Editing a minibinder against a staphylococcal Arm DNA-binding domain

An arginine on a β-strand of the target, the Arm DNA-binding domain-containing protein from Staphylococcus, presented its positive charge to a helix of a 65-residue minibinder. The structures and binding outcomes described here were all predicted by computer, and none was measured.

Target sequence: MASYDQISKNNWRYRISLGKNAETGKYEYISKTGFKRKSDAKHQAEMIGRQLRNGDYIAPSSRTFKQVADDWLKQYANDVKVSSVRAREKAIQHAIERFNTKPIQTIKKHDYQRFVDDISAQYSKNYVDSIVASTNMIFKYAYDTRLIKAMPSE

Starting binder: MSSLRRRRIRIKARFRDPDDGDESVIELEMFAPEIDDETLDAAEALGEEHAPPGRELIEVVATLN

Co-folded model of the target and the binder:
């Protein structure tokens, strides 16, 4: 059940019970502002409701890029040779230096594009390709584990 | 109302820079017997108090523990 309130001119808010989080067992509620029109708030609230019903809702998270990268590397190491782990570990440091403590959910397409442009100015095409591939593995992992809704490379 | 006990409520507050759209998230904590409109008002006020310079609170998610 959603509620809508006008906070100020051109600023609407919705509030929704997210119900019981299936993974944590805890009840959650969201309040979101910044909608110019009531219809904008209503459209997003209805989208959240559909996501909850079909299991696609992704809760806000403060997990940083570095935390997710470290978790990914641990899982990657279980499946591959030590030499491959070392190569990936070296390649992902570029992304870790760039995004480090930034919450991974806040990394947008333009942030990603700037990162790629910057490393492209510094390194050979082959090495840039390696860095990009490794960085995308981290975002793919975040996507597959329902931490982000879309990869910023797409 | 529910004066019997206060429960820990974890708040994830999201902020947005209106100039470039960059966002940040901060975790906060408050106590209340339940999550109702009054609790969410307080959560938003707490979030606004902690807003990074130049950023606006755009979202809170409150979790009842």
């Amino acid at each position: 059940m959603a509620s809508y309130d006008q906070i100020s001119k051109n600023n609407w808010r919705y509030r929704i019970s997210l119900g019981k989080n299936a993974e944590t067992g805890k009840y959650e509620y969201i309040s979101k502002t910044g909608f110019k029109r009531k219809s904008d708030a209503k459209h997003q609230a209805e989208m959240i409701g559909r996501q909850l019903r079909n299991g696609d809702y992704i809760a806000p998270s403060s997990r940083t890029f570095k935390q997710v990268a470290d978790d990914w590397l641990k899982q990657y190491a279980n499946d591959v040779k030590v030499s491959s782990v070392r190569a990936r570990e070296k390649a992902i440091q570029h992304a870790i230096e760039r995004f480090n403590t930034k919450p991974i959910q806040t990394i947008k397409k333009h942030d990603y594009q700037r990162f790629v442009d910057d490393i492209s100015a510094q390194y050979s095409k082959n090495y840039v390709d390696s860095i990009v591939a490794s960085t995308n593995m981290i975002f793919k992992y975040a996507y597959d584990t329902r931490l982000i809704k879309a990869m910023p490379s797409e | 109302m529910s004066s019997l006990r206060r429960r820990r409520i974890r708040i994830k507050a999201r902020f947005r820079d209106p100039d470039d759209g960059d966002e940040s998230v901060i975790e906060l904590e408050m106590f209340a017997p339940e999550i109702d409109d009054e609790t969410l008002d307080a959560a938003e006020a707490l979030g606004e108090e902690h807003a990074p310079p130049g950023r606006e609170l755009i979202e809170v998610v409150a979790t009842l523990n």

That arginine was R15, and it faced the binder's first helix together with its neighbor R13. The binder's third strand paired with the target strand running from Y27 to T33, while its first two strands reached the target loop at P60 to S62 and the stretch around T106. Each candidate was compared with the parent sequence, the leading design at that point. All edits were made in the binder.

1. The first edit was D41A, in the binder's helix, where the aspartate formed a salt bridge with target R15. Predicted affinity was far lower, and the edit was dropped. No reliable bound arrangement emerged, so new contacts could not be assessed. Alanine has neither charge nor reach, and losing the pairing with R15 was the likely cause.

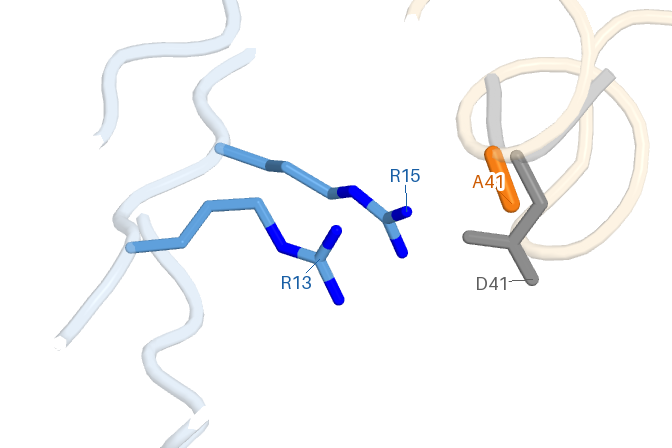
D41A beside target R13 and R15, with the old side chain in gray, the new one in orange and target residues in blue. These views use one predicted model apiece and draw its polar contacts as dashes; the text goes by what most predictions agree on, which may be fewer bonds.

2. This candidate combined R14I and E59K. R14, on the first strand, hydrogen-bonded to target Q105, while E59, on the third, lay against I30 and K32 and formed a salt bridge with the latter. Predicted binding was much weaker, and neither edit was kept. I14 touched target P60, and K59 still met I30 and K32, but the salt bridge was gone, as were binder E23's contacts with T106 and K108. Placing lysine against lysine was a plausible cost, although the two edits could not be separated.

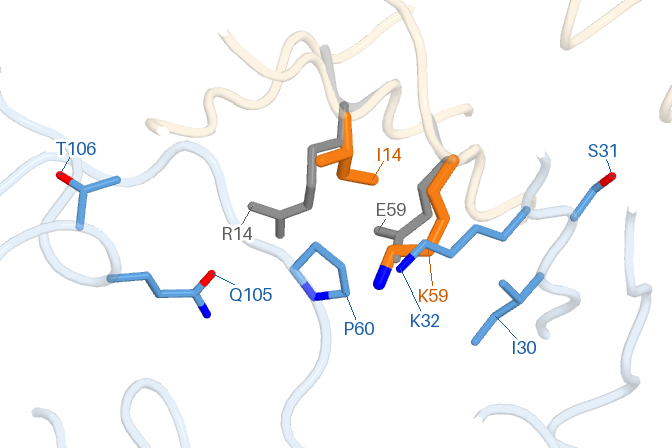
E59K and R14I with target I30, S31, K32, P60, Q105 and T106.

3. I11V shortened a first-strand residue that had no persistent contact with the target. Predicted affinity was essentially unchanged, so the parent sequence stayed. Valine made no lasting contact either. Binder E23 lost its salt bridge to target K108, which suggested that this bridge contributed little.

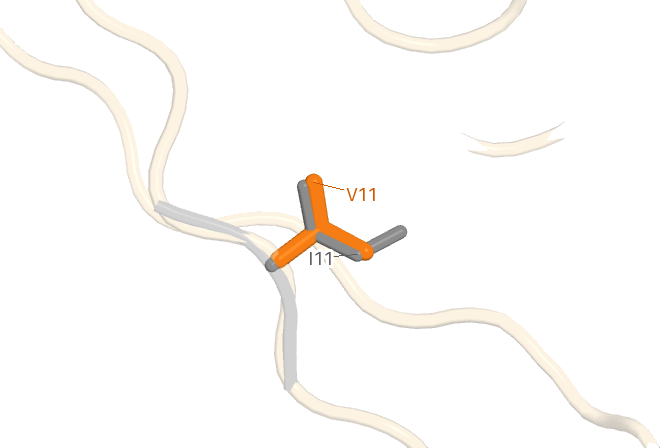
I11V, with no target residue near enough to be drawn.

4. R14L replaced the arginine that hydrogen-bonded to target Q105. The modelled interaction was about as strong as before, and the edit was not adopted. Leucine found no regular partner on the target, so the bond to Q105 appeared dispensable. This also cast more suspicion on E59K in candidate 2, though leucine and isoleucine need not behave alike.

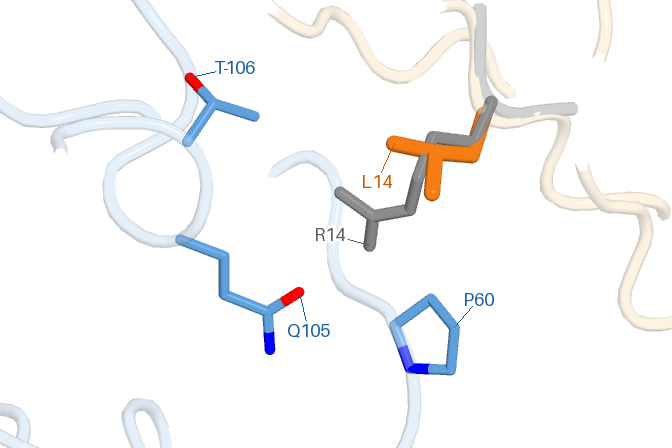
R14L near target P60, Q105 and T106.

5. D37N removed a charge from the helix, where D37 held target R15 through a salt bridge and a backbone hydrogen bond. The edit was computed to be neutral, and the parent sequence was retained. Asparagine still hydrogen-bonded to R15, while binder K12 and E59 lost their close packing with P60 and K32, respectively. A polar group seemed sufficient here, perhaps because binder D41 and E44 still supplied negative charge.

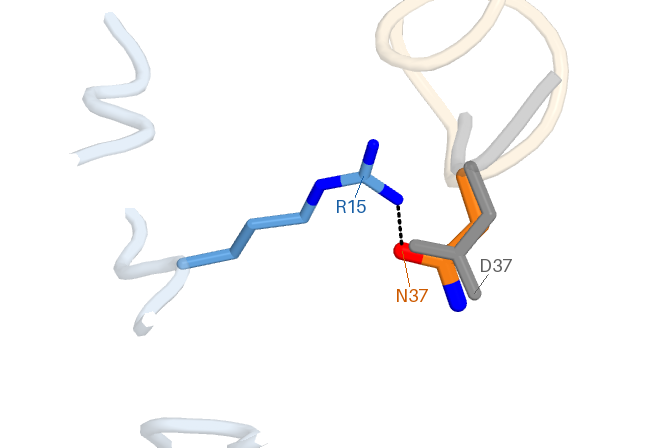
D37N next to target R15.

6. On the third strand, T63W replaced a threonine that rested against target K26 and E28 and hydrogen-bonded to E28. It was expected to reduce affinity sharply and was discarded. The complex could not be modelled with confidence. Tryptophan lacks threonine's hydroxyl and may have been too bulky beside the paired strands, while the β-branched threonine is well suited to a sheet.

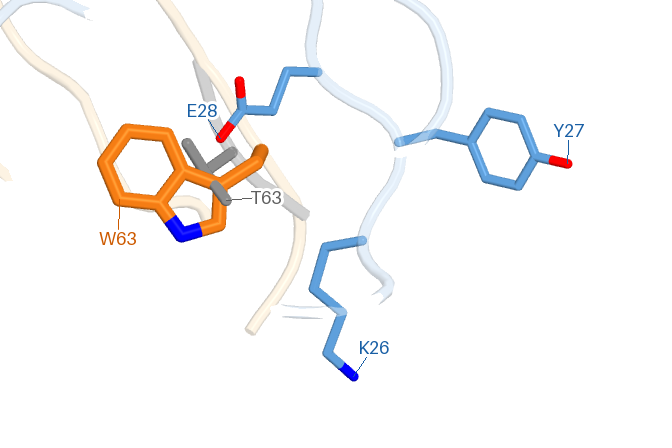
T63W alongside target K26, Y27 and E28.

7. R14F put an aromatic ring in place of the arginine bonded to target Q105. Predicted affinity was higher, and this candidate became the parent sequence. F14 settled against target P60 and S61. Binder K12 shifted from P60 toward S62, V25 gained contact with P103, and D22 no longer sat near the similarly charged target D111. Aromatic faces stack well on proline, which could explain why phenylalanine helped where leucine had not.

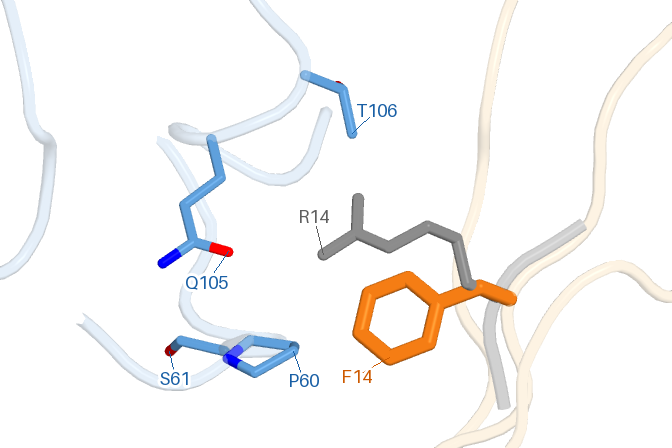
R14F among target P60, S61, Q105 and T106.

8. E44W altered the helix glutamate that formed salt bridges with target R13 and R15 and a hydrogen bond with S31. The modelled interaction became far weaker, so E44 was kept. Tryptophan lay over S31 and T33 but made none of those polar bonds, and binder D37 lost its backbone bond to R15. Added surface was apparently a poor exchange for a carboxylate that served both arginines.

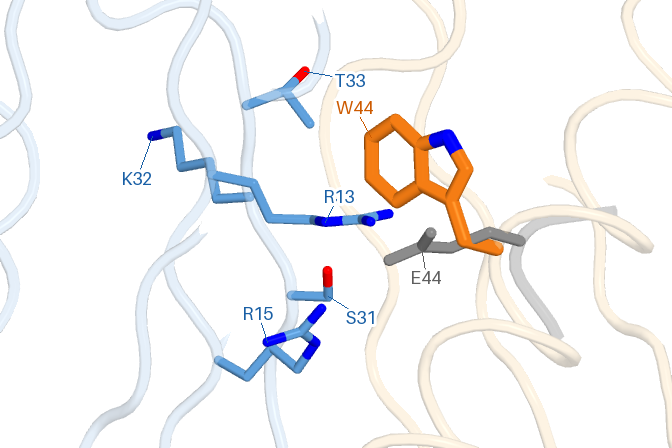
E44W with target R13, R15, S31, K32 and T33.

9. K12R and F14R were made together on the first strand, where K12 touched target S61 and S62 and F14 touched P60 and S61. The pair was computed to be unfavorable and was set aside. R12 gained a salt bridge with target E28 and a hydrogen bond to the P60 backbone, but R14 only grazed the surface. Given candidate 7, losing the ring probably outweighed the new bonds, though K12R was never tested alone.

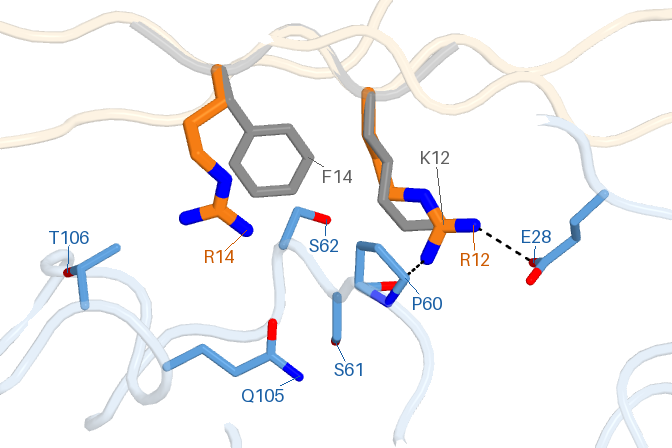
K12R and F14R with target E28, P60, S61, S62, Q105 and T106.

10. The next candidate paired R10D with E59M. R10, on the first strand, had no stable contact in the parent sequence, and E59 lay against target I30 and K32, by then without a steady salt bridge. Predicted binding was stronger, and both edits were carried forward. D10 made no lasting contact, whereas M59 kept both neighbors and also reached P60. Methionine plausibly suited this largely nonpolar patch. An acid at position 10 may also have suited the basic surface, since R10 had started out near target K26, so neither edit could take sole credit.

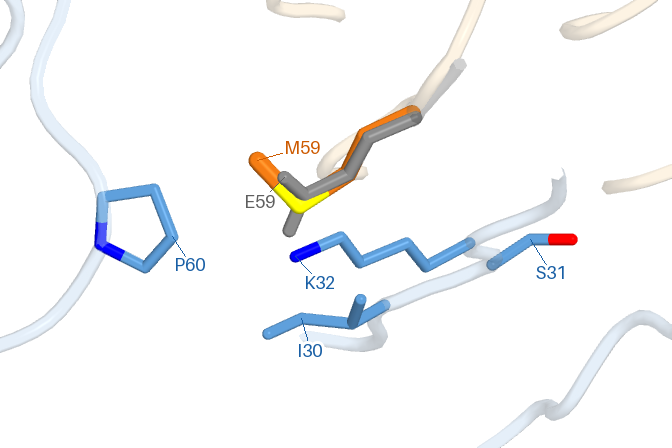
E59M beside target I30, S31, K32 and P60.

11. E27Y changed a second-strand glutamate that touched and hydrogen-bonded to target S62. Predicted affinity fell steeply, and the parent sequence stood. Tyrosine made the same kinds of contact with S62, so the contacts did not explain the drop. Lost negative charge near target R63 was one possibility.

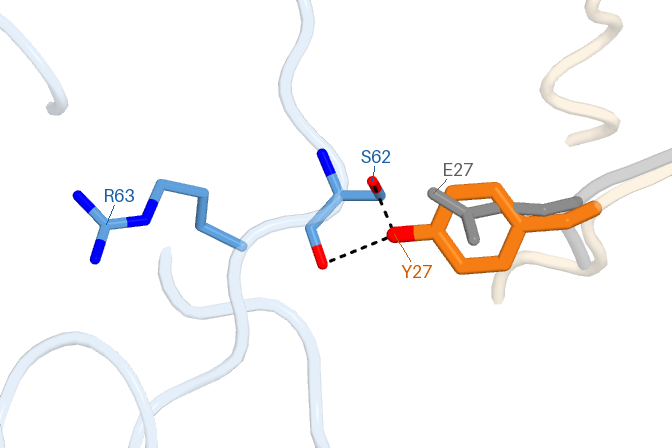
E27Y near target S62 and R63.

12. L40I and E44N both fell in the helix. L40 leaned on target R15, and E44 engaged R13, R15 and S31. Together the edits were expected to reduce affinity greatly, and both were rejected. I40 touched R15 and Y29, while N44 kept the hydrogen bond to S31 without the salt bridges. Binder D41 picked up R13, but D37 lost its backbone bond to R15. As in candidate 8, the missing charge at position 44 was the likeliest cause, although L40I may have contributed.

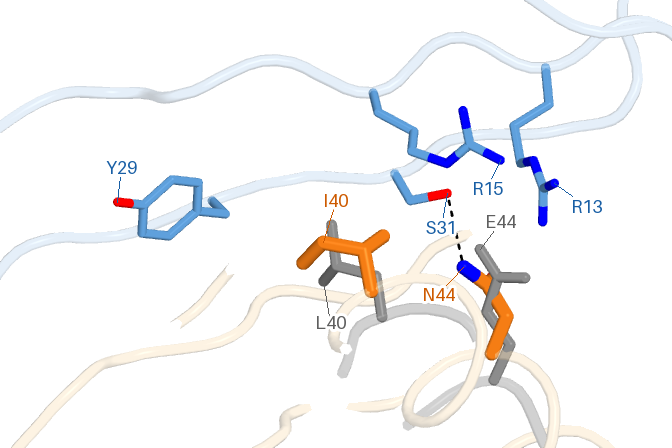
E44N and L40I with target R13, R15, Y29 and S31.

13. L64I edited a third-strand residue that was bonded to target Y27 backbone to backbone. Predicted binding held level, and leucine stayed. Isoleucine preserved that bond and added some packing against Y27. A main-chain interaction can survive a conservative substitution, which probably accounted for the tolerance.

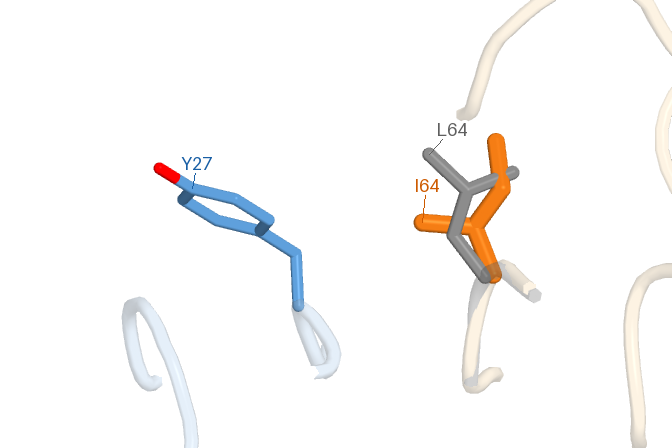
L64I next to target Y27.

14. F14W was combined with E23K. F14 rested on target P60, and E23, on the second strand, touched T106. The modelled interaction was no stronger or weaker to any clear degree, so neither edit was taken up. W14 spread over P60, S61, P103 and T106, and K23 still touched T106. A larger ring and a reversed charge both seemed acceptable, unless a gain from one had masked a loss from the other.

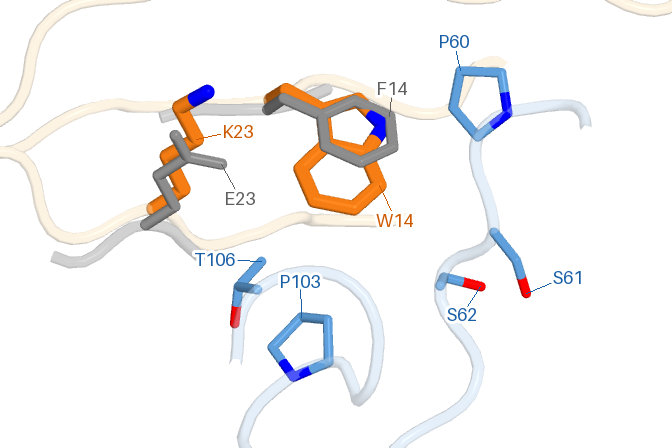
F14W and E23K with target P60, S61, S62, P103 and T106.

15. R7K exchanged one basic residue for another at a first-strand position with no sustained target contact. Predicted affinity hardly moved, and the parent sequence remained. Lysine also stayed clear of the target and preserved the charge, so there was little reason for a difference.

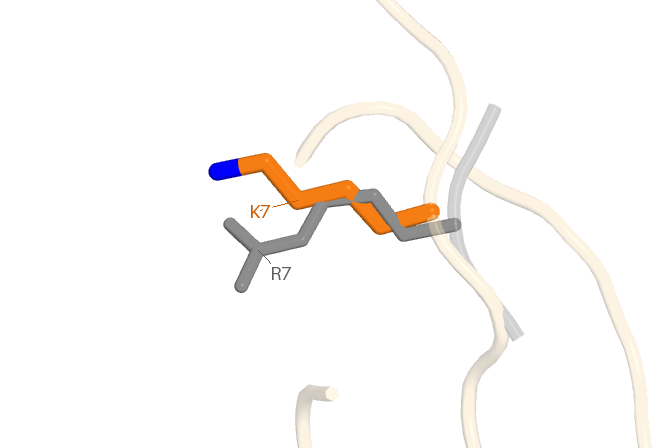
R7K, which had no target residue close enough to show.

16. N65S shortened the binder's terminal residue, which lay against target K26 and hydrogen-bonded to it. The edit was computed to make no real difference and was not retained. Serine only brushed K26. Chain ends are often mobile, so the original bond may have been worth little.

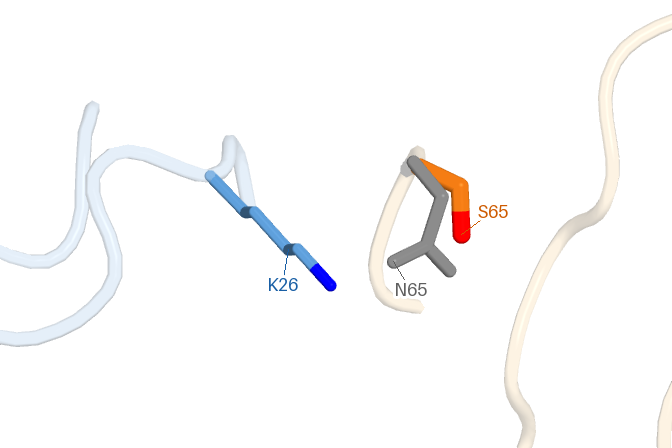
N65S near target K26.

17. K12Y and L40Y placed tyrosines on the first strand and the helix, where K12 touched target S61 and S62 and L40 touched R15. Predicted binding was weaker, and the edits were dropped. Y12 added contact with P60, while Y40 reached Y29 and S31 and hydrogen-bonded to the backbone of target I16. However, binder D37 lost its backbone bond to R15, and T63 lost its bond to E28. The larger rings may have nudged the binder out of position, but the cost could not be assigned to either one.

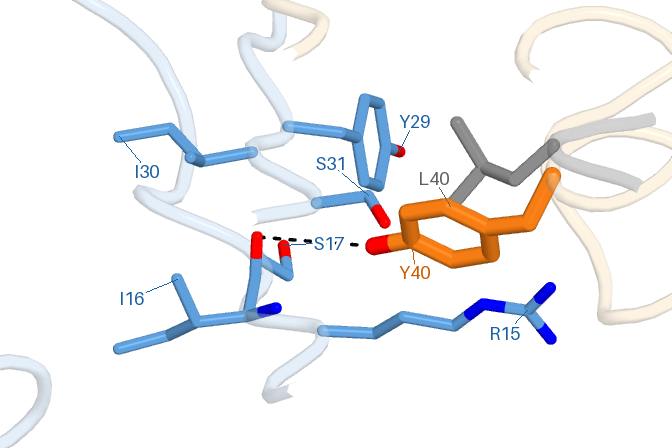
L40Y among target R15, I16, S17, Y29, I30 and S31.

The best design overall was candidate 10, which carried R10D, R14F and E59M. Its predicted binding was far stronger than that of the starting binder, and its interface was modelled with confidence.

Final binder: MSSLRRRRIDIKAFFRDPDDGDESVIELEMFAPEIDDETLDAAEALGEEHAPPGRELIMVVATLN

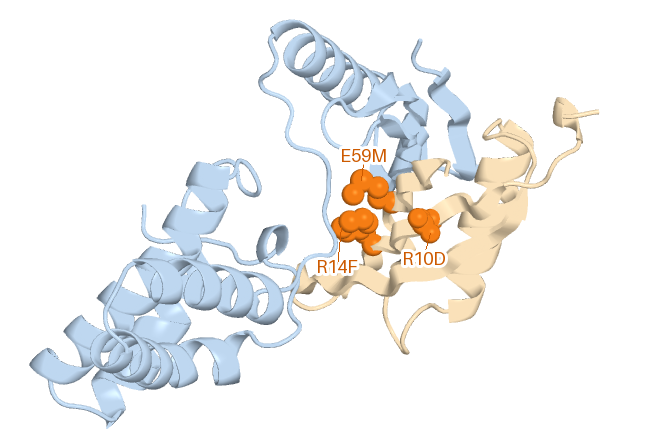
The final complex, with the target in pale blue, the binder in pale orange and the side chains that differ from the start as orange spheres.

The predictions favored a binder that met target R13 and R15 with acidic side chains, above all at binder positions 41 and 44, while a neutral amide sufficed at 37. They favored an aromatic ring at 14 against target P60, with methionine at 59 beside I30, K32 and P60, although that methionine was only tested together with aspartate at 10. The third strand supplied backbone pairing through positions 58, 60, 62 and 64. The small, polar threonine at 63 and the glutamate at 27 were best left in place, while positions 7, 11, 64 and 65 tolerated conservative edits.

The predictions argued against removing the charge at 41 or 44 and against large aromatics at 27, 44 or 63. Less certainly, because they came in paired edits, they disfavored lysine at 59 and tyrosines at 12 and 40. Extra contacts did not by themselves raise predicted affinity, which was highest when nonpolar side chains covered target P60 and the acids facing the arginines stayed intact.